The target is a nuclear transport factor 2 family protein from Mycobacterium sp.

Target sequence: MNDPVAATSDARGLATALGPIPAMRQAVIMDVFATMDAGDVDAMVAHMTDDVSTQFGNLPEVCGKPAFRALFQQVGQAIKGLRHEVLDLWHAVEDFDIWVVRLNVAYQLLDGNTVTLPCCNVFRMRGDLICDYRVYMDIGPVLNGAAAQGV

Starting minibinder sequence: LPEREPGARLYTVDEAVAIFDLDKNVSGPKGATNEDFRALFPEDERYTLPEIVEIMAAYYEAVREARR

Every structure and outcome here is a computer prediction, and none comes from a lab measurement.

The first mutant changes R to V at position 9, in a loop of the binder. This likely makes it a looser binder than the starting design. The mutation trades a long, positively charged side chain for a short, hydrophobic one, but neither version can be placed reliably on the target, so no contact explains the drop.

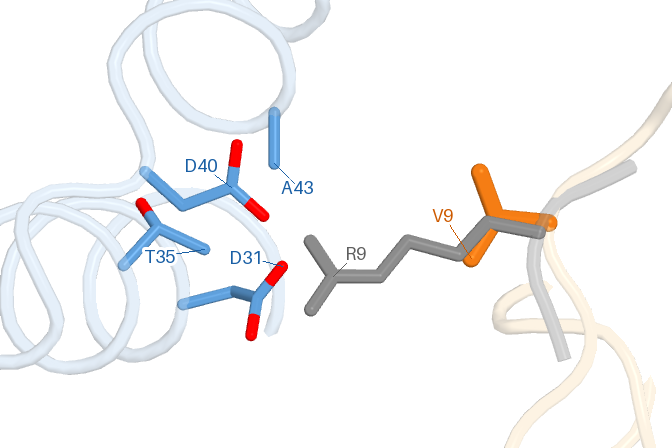
R to V at binder position 9 near target D31, T35, D40 and A43, with the old side chain in gray, the new one in orange and target residues in blue. Each close-up shows one of several predicted models, with close polar atoms joined by dashes; only those that persist from model to model count as bonds in the text.

The next mutant changes R to F at position 67, in the binder's helix 3. Its affinity is estimated to be close to that of the running best, still the starting design. The binding mode is uncertain with either the charged side chain or the aromatic one, and the mutation is not kept.

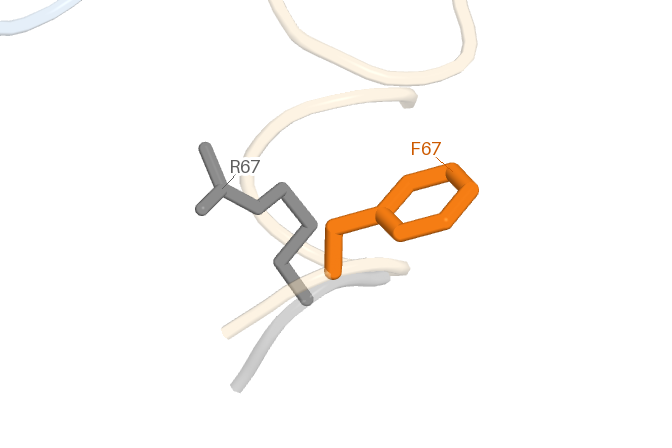
R to F at binder position 67, with no target residue close enough to draw.

Another mutant combines I to Y at position 19, in helix 1, with R to F at position 64 and E to N at position 65, in helix 3. Here the mutations are predicted to lower binding. They add aromatic bulk and remove charges, but with no dependable pose before or after, the cause is unknown. The starting design stays.

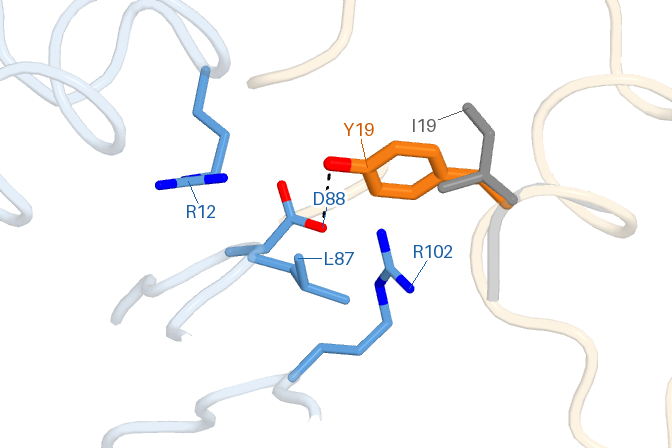
I to Y at binder position 19, with target R12, L87, D88 and R102.

For the mutant with Y to H at position 11, P to E at position 42 and R to N at position 67, binding probably improves. The binder now has a discernible pose, in which its loop residue H11 just grazes target D31. Neither E42, in a loop, nor N67, in helix 3, keeps hold of the target. Histidine is a plausible partner for an aspartate, but this mutant alone cannot tell us which mutation matters. All three carry forward in the new running best.

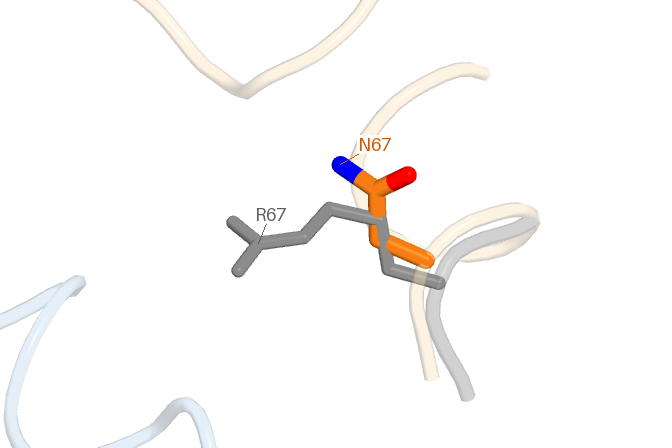
R to N at binder position 67, with no target residue within drawing range.

Changing P to E at position 29, in a loop, likely makes the binder tighter than the running best. Neither residue has a lasting contact with the target, so direct interactions do not explain the gain. The pose does shift, and replacing a rigid proline may let the loop settle differently. This mutant becomes the running best.

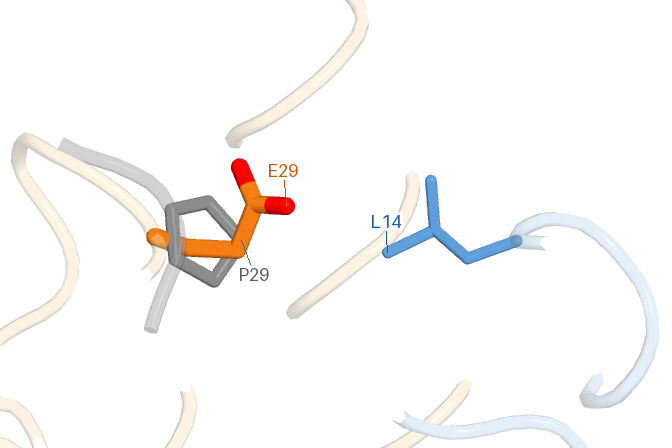
P to E at binder position 29, with target L14.

With H to Y at position 11, which restores the starting residue, affinity is estimated to be lower than that of the running best. Binder H11 by now forms a hydrogen bond to target D31. Tyrosine makes that bond too and also leans against D31, but the pose shifts and binder L49 loses its own contact with that aspartate. The larger ring may keep its partner at the expense of the surrounding fit. H11 stays.

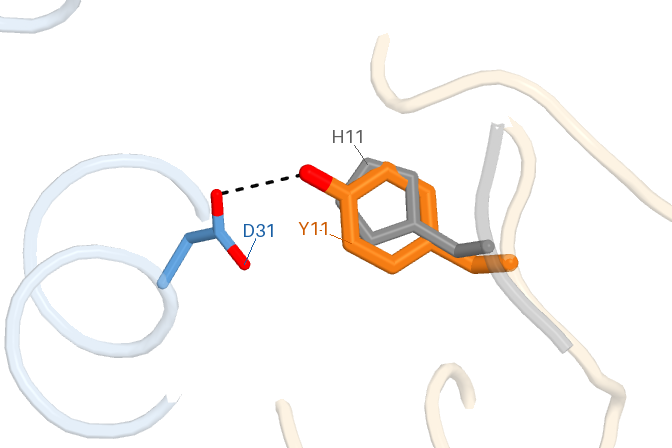
H to Y at binder position 11, with target D31.

The next mutant changes D to N at position 23, in helix 1, and is predicted to raise binding sharply. The aspartate has no stable contact with the target, whereas the asparagine hydrogen bonds to target Q26 and rests against target M30. The two side chains are almost the same size, so the likely advantage is chemical: a neutral amide can donate a hydrogen bond and is easier to bury beside methionine than a charged carboxylate.

The pose adjusts as well. Binder I19 moves from target A27 and M30 to D31, and binder F20 leaves target Q26. Binder L22 gains contact with target M30, and binder R9 with target A43. The mutant becomes the running best.

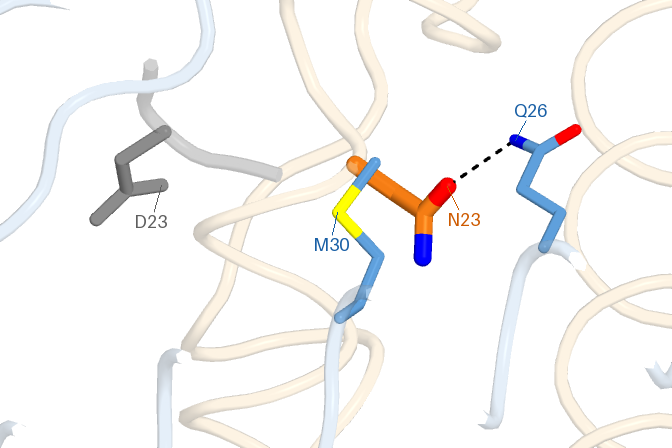
D to N at binder position 23, with target Q26 and M30.

When H to Y at position 11 is made in this new background, binding probably deteriorates greatly. Histidine hydrogen bonds to target D31, while the tyrosine mutant has no reliable pose at all. Both single mutants at this position therefore favor histidine, perhaps because its smaller ring reaches D31 without displacing its neighbors. H11 is retained.

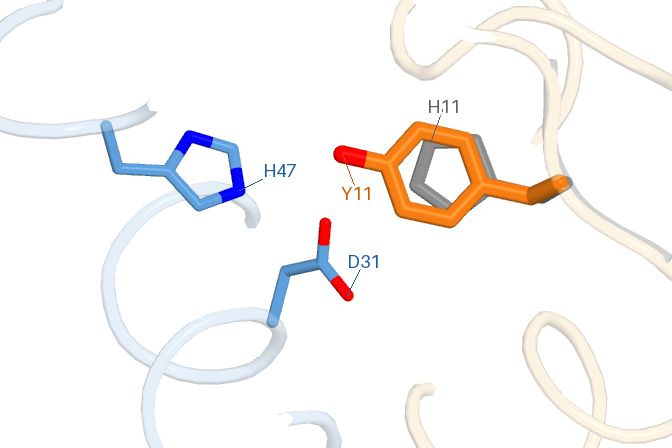
H to Y at binder position 11, overlaid on the earlier pose with target D31 and H47.

Changing R to Q at position 68, the binder's C-terminal residue, likely makes it neither tighter nor looser. The pose moves, but neither side chain engages the target consistently, so the charge here appears to matter little. The running best is unchanged.

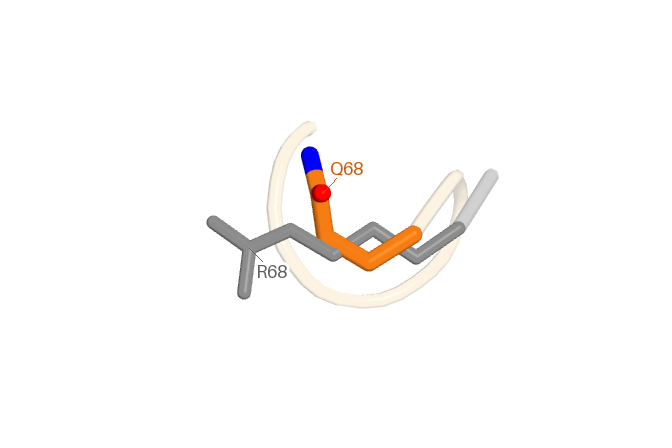
R to Q at binder position 68, with no target residue near enough to show.

The next mutant has R to I at position 9, L to I at position 22 and V to S at position 53. Its affinity is estimated to be far lower than that of the running best, and its placement becomes uncertain. In the running best, binder R9 forms a salt bridge with target D31 and lies against A43. Binder L22, in helix 1, nestles among target M30, F33, A34 and H84, and binder V53, in helix 3, touches target A23 and M24. Isoleucine cannot form the salt bridge and branches differently from leucine, and serine offers less hydrophobic surface than valine. Any of these could contribute, and none is kept.

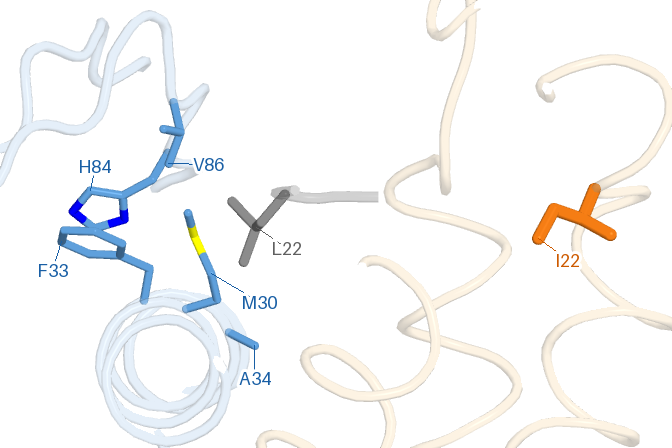
L to I at binder position 22, overlaid on the earlier pose with target M30, F33, A34, H84 and V86.

Another mutant makes I to T at position 19, L to T at position 22 and P to L at position 50. Together these are expected to lower binding severely, and no trustworthy pose remains. Before the mutations, binder I19 sits against target D31, L22 fills its largely hydrophobic site, and P50, in helix 3, meets target M24. Threonine is smaller and more polar than either helix 1 residue and probably covers these surfaces poorly, although the effect of L50 cannot be separated out. The running best stands.

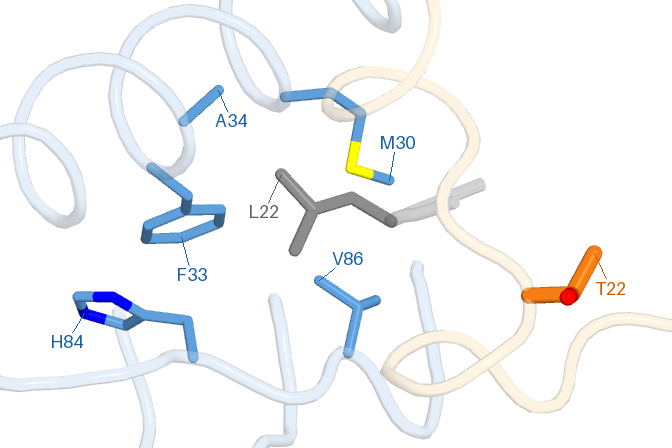
L to T at binder position 22, overlaid on the earlier pose with target M30, F33, A34, H84 and V86.

For the mutant with I to T at position 19, L to I at position 22 and P to R at position 50, binding probably deteriorates steeply. The binder adopts a different pose. Its T19 leaves target D31, makes a backbone hydrogen bond to target Q26 and lies against A27 and M30. Its I22 has no persistent contact in the site leucine occupies, and R50 does not keep the contact with target M24. The new interactions apparently fail to repay those lost, and the mutant is set aside.

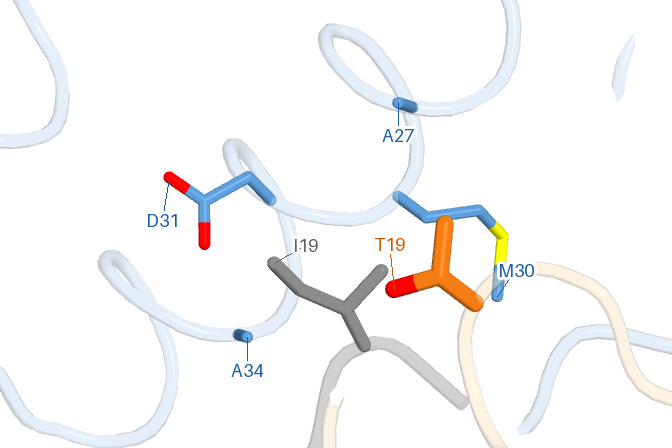
I to T at binder position 19, with target A27, M30, D31 and A34.

Changing S to G at position 27, in the loop after helix 1, likely makes the binder much looser. The serine hydrogen bonds to target Q26, and glycine has no side chain to do so. The damage also spreads as the pose shifts: binder L22 loses target H84, binder N23 loses target M30, and binder N25 loses its hydrogen bond to the backbone of target V86. Glycine may make the loop too flexible to hold these neighbors in place. S27 stays.

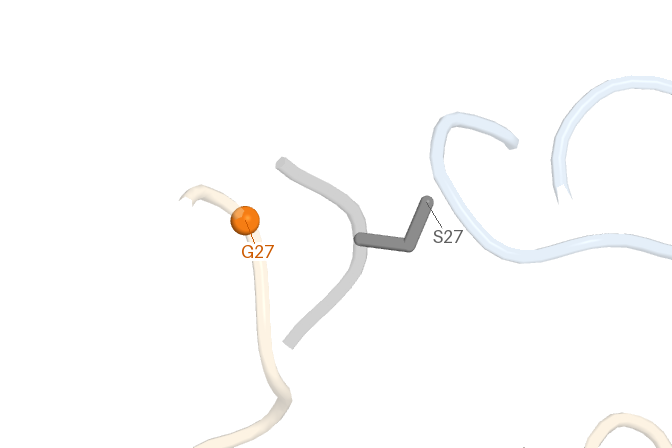
S to G at binder position 27, with no target residue close enough to draw.

The next mutant carries three loop mutations: A to V at position 32, F to L at position 41 and E to G at position 45. Its affinity is estimated to be higher than that of the running best. None of these positions holds a contact with the target before or after, so the effect is presumably indirect and cannot be credited to any one of them. Elsewhere, binder D21 gains a salt bridge with target R83, and binder V26 comes to rest on target V86. Binder S27 gives up its hydrogen bond to target Q26, which suggests that the glycine mutant suffers from more than the loss of that bond. All three mutations enter the running best.

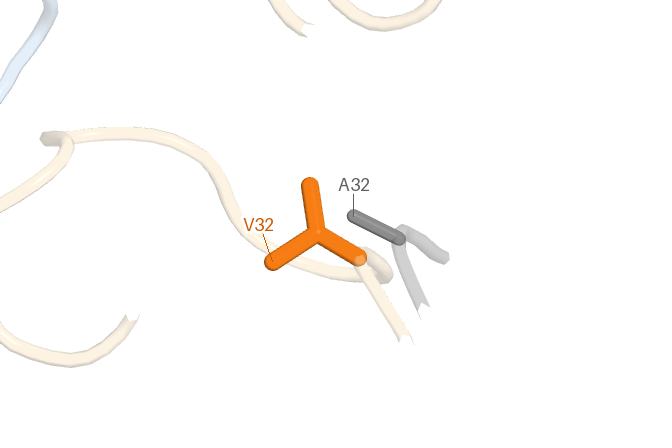
A to V at binder position 32, with no target residue within drawing range.

Making N to S at position 23, L to Y at position 49 and A to N at position 57 is predicted to lower binding drastically, leaving the pose unresolved. Serine may be too short to reproduce the contacts of binder N23 with target Q26 and M30. Binder L49, in helix 3, lies across target M24, A27, V28 and D31, where a bulky tyrosine may not fit. Binder A57, in the same helix, has no regular target contact to lose. The individual effects are unknown, and the mutant is dropped.

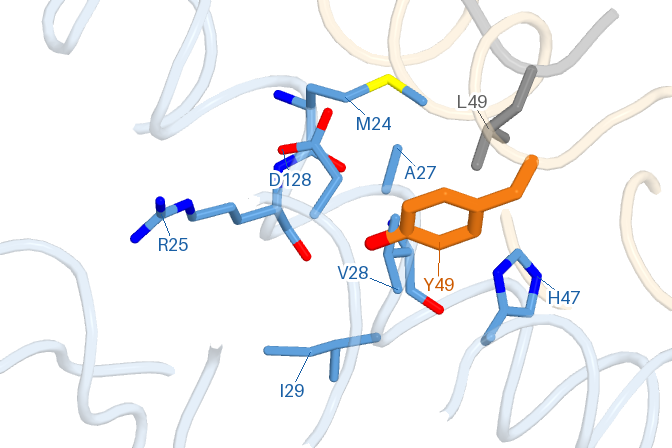
L to Y at binder position 49, overlaid on the earlier pose with target residues including M24, A27, V28 and H47.

For the mutant with L to F at position 22, L to K at position 49 and P to S at position 50, binding probably weakens a great deal. No convincing pose is found. Binder L22, which now also reaches target V86, gives way to a broad, rigid ring. Lysine brings a charge to the mostly nonpolar patch under binder L49, and serine replaces the proline touching target M24. Poor shape and poor polarity are both plausible causes. The running best holds.

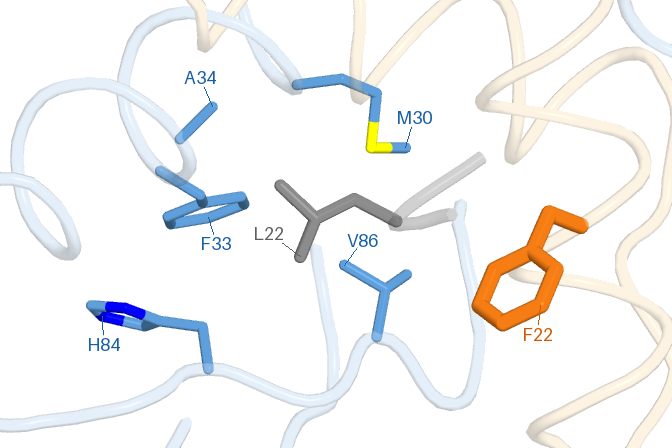
L to F at binder position 22, overlaid on the earlier pose with target M30, F33, A34, H84 and V86.

Combining D to E at position 21, L to F at position 22 and L to M at position 49 likely gives a far looser binder, again without a dependable pose. Each mutation preserves charge or hydrophobicity but alters shape. Glutamate lengthens the helix 1 side chain that pairs with target R83, phenylalanine enlarges the one beside target M30 and F33, and methionine removes the branch that faces target A27 and V28. Matching the chemical class is apparently not enough for at least one of them. None is carried forward.

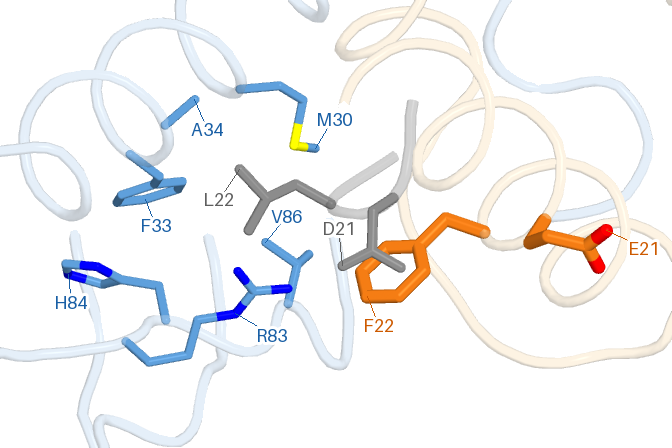
L to F at binder position 22 and D to E at position 21, overlaid on the earlier pose with target M30, F33, A34, R83, H84 and V86.

With P to E at position 50 alone, affinity is estimated to be close to that of the running best. Glutamate lies against target M24 just as proline does, perhaps using the nonpolar stem of its side chain. Proline is therefore not essential in the predictions, which cautions against blaming this position for the earlier combined mutants. The running best keeps P50.

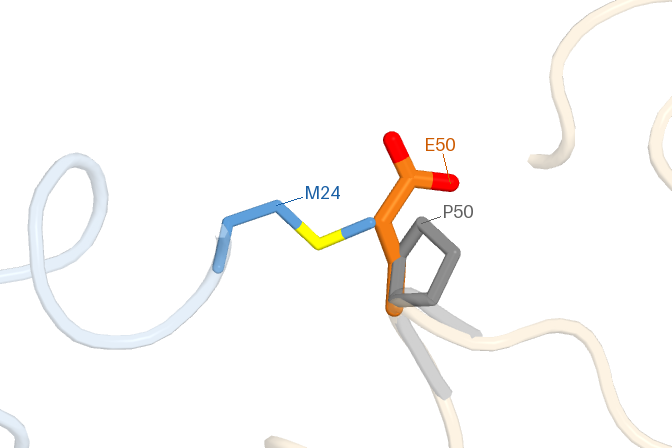
P to E at binder position 50, with target M24.

Changing L to W at position 22 is predicted to lower binding heavily. Leucine fits among target M30, F33, A34, H84 and V86, whereas the tryptophan mutant cannot be placed with any certainty. This single mutation shows that the position matters in its own right. Since mutants containing I, T or F here also fare badly, albeit alongside other mutations, the site seems to need leucine's particular size and shape. L22 stays.

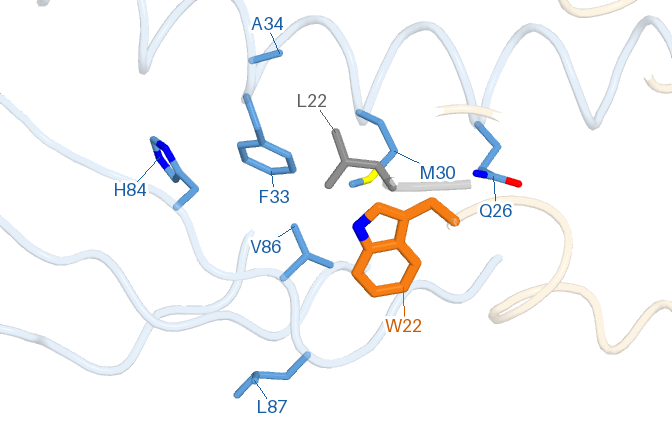
L to W at binder position 22, with target Q26, M30, F33, A34, H84, V86 and L87.

The best design overall is the mutant that adds V32, L41 and G45 to the previously accepted H11, N23, E29, E42 and N67. It is predicted to bind far better than the starting design, and its modelled interface is well defined.

Final sequence: LPEREPGARLHTVDEAVAIFDLNKNVSGEKGVTNEDFRALLEEDGRYTLPEIVEIMAAYYEAVREANR

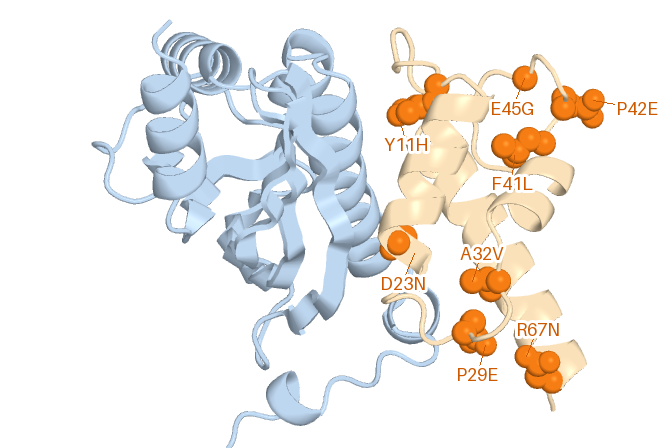
The whole final complex, with the target in pale blue, the binder in pale orange and side chains that differ from the start as orange spheres.

Against this target, the predictions favor a medium-sized hydrophobic side chain, leucine, at binder position 22, where the target's helical M30, F33 and A34 meet its strand residues H84 and V86. Next to it they favor a neutral asparagine at position 23, bonded to target Q26. Around target D31, they favor histidine over tyrosine at position 11, and the best design also places R9 there for a salt bridge and I19 for close contact.

Along the target's strands, binder D21 pairs with R83, binder N25 bonds to the backbone of V86, and binder V26 lies against V86, D88 and L89. Helix 3 supplies further hydrophobic cover, with L49 on target M24, A27 and V28, P50 and V53 on target M24, and Y60 on target T16. Support for these residues comes mostly from the modelled structure or from combined mutants, and position 50 accepts glutamate. Binder E15 sits near the like-charged target D40, a possible repulsion that remains untested.

The predictions disfavor tryptophan at position 22, aspartate at position 23, tyrosine at position 11 and glycine at position 27, as well as changing several contact residues at once. The gains they show come from refining polar residues at the interface and from loop mutations that appear to help the contact residues settle onto the target.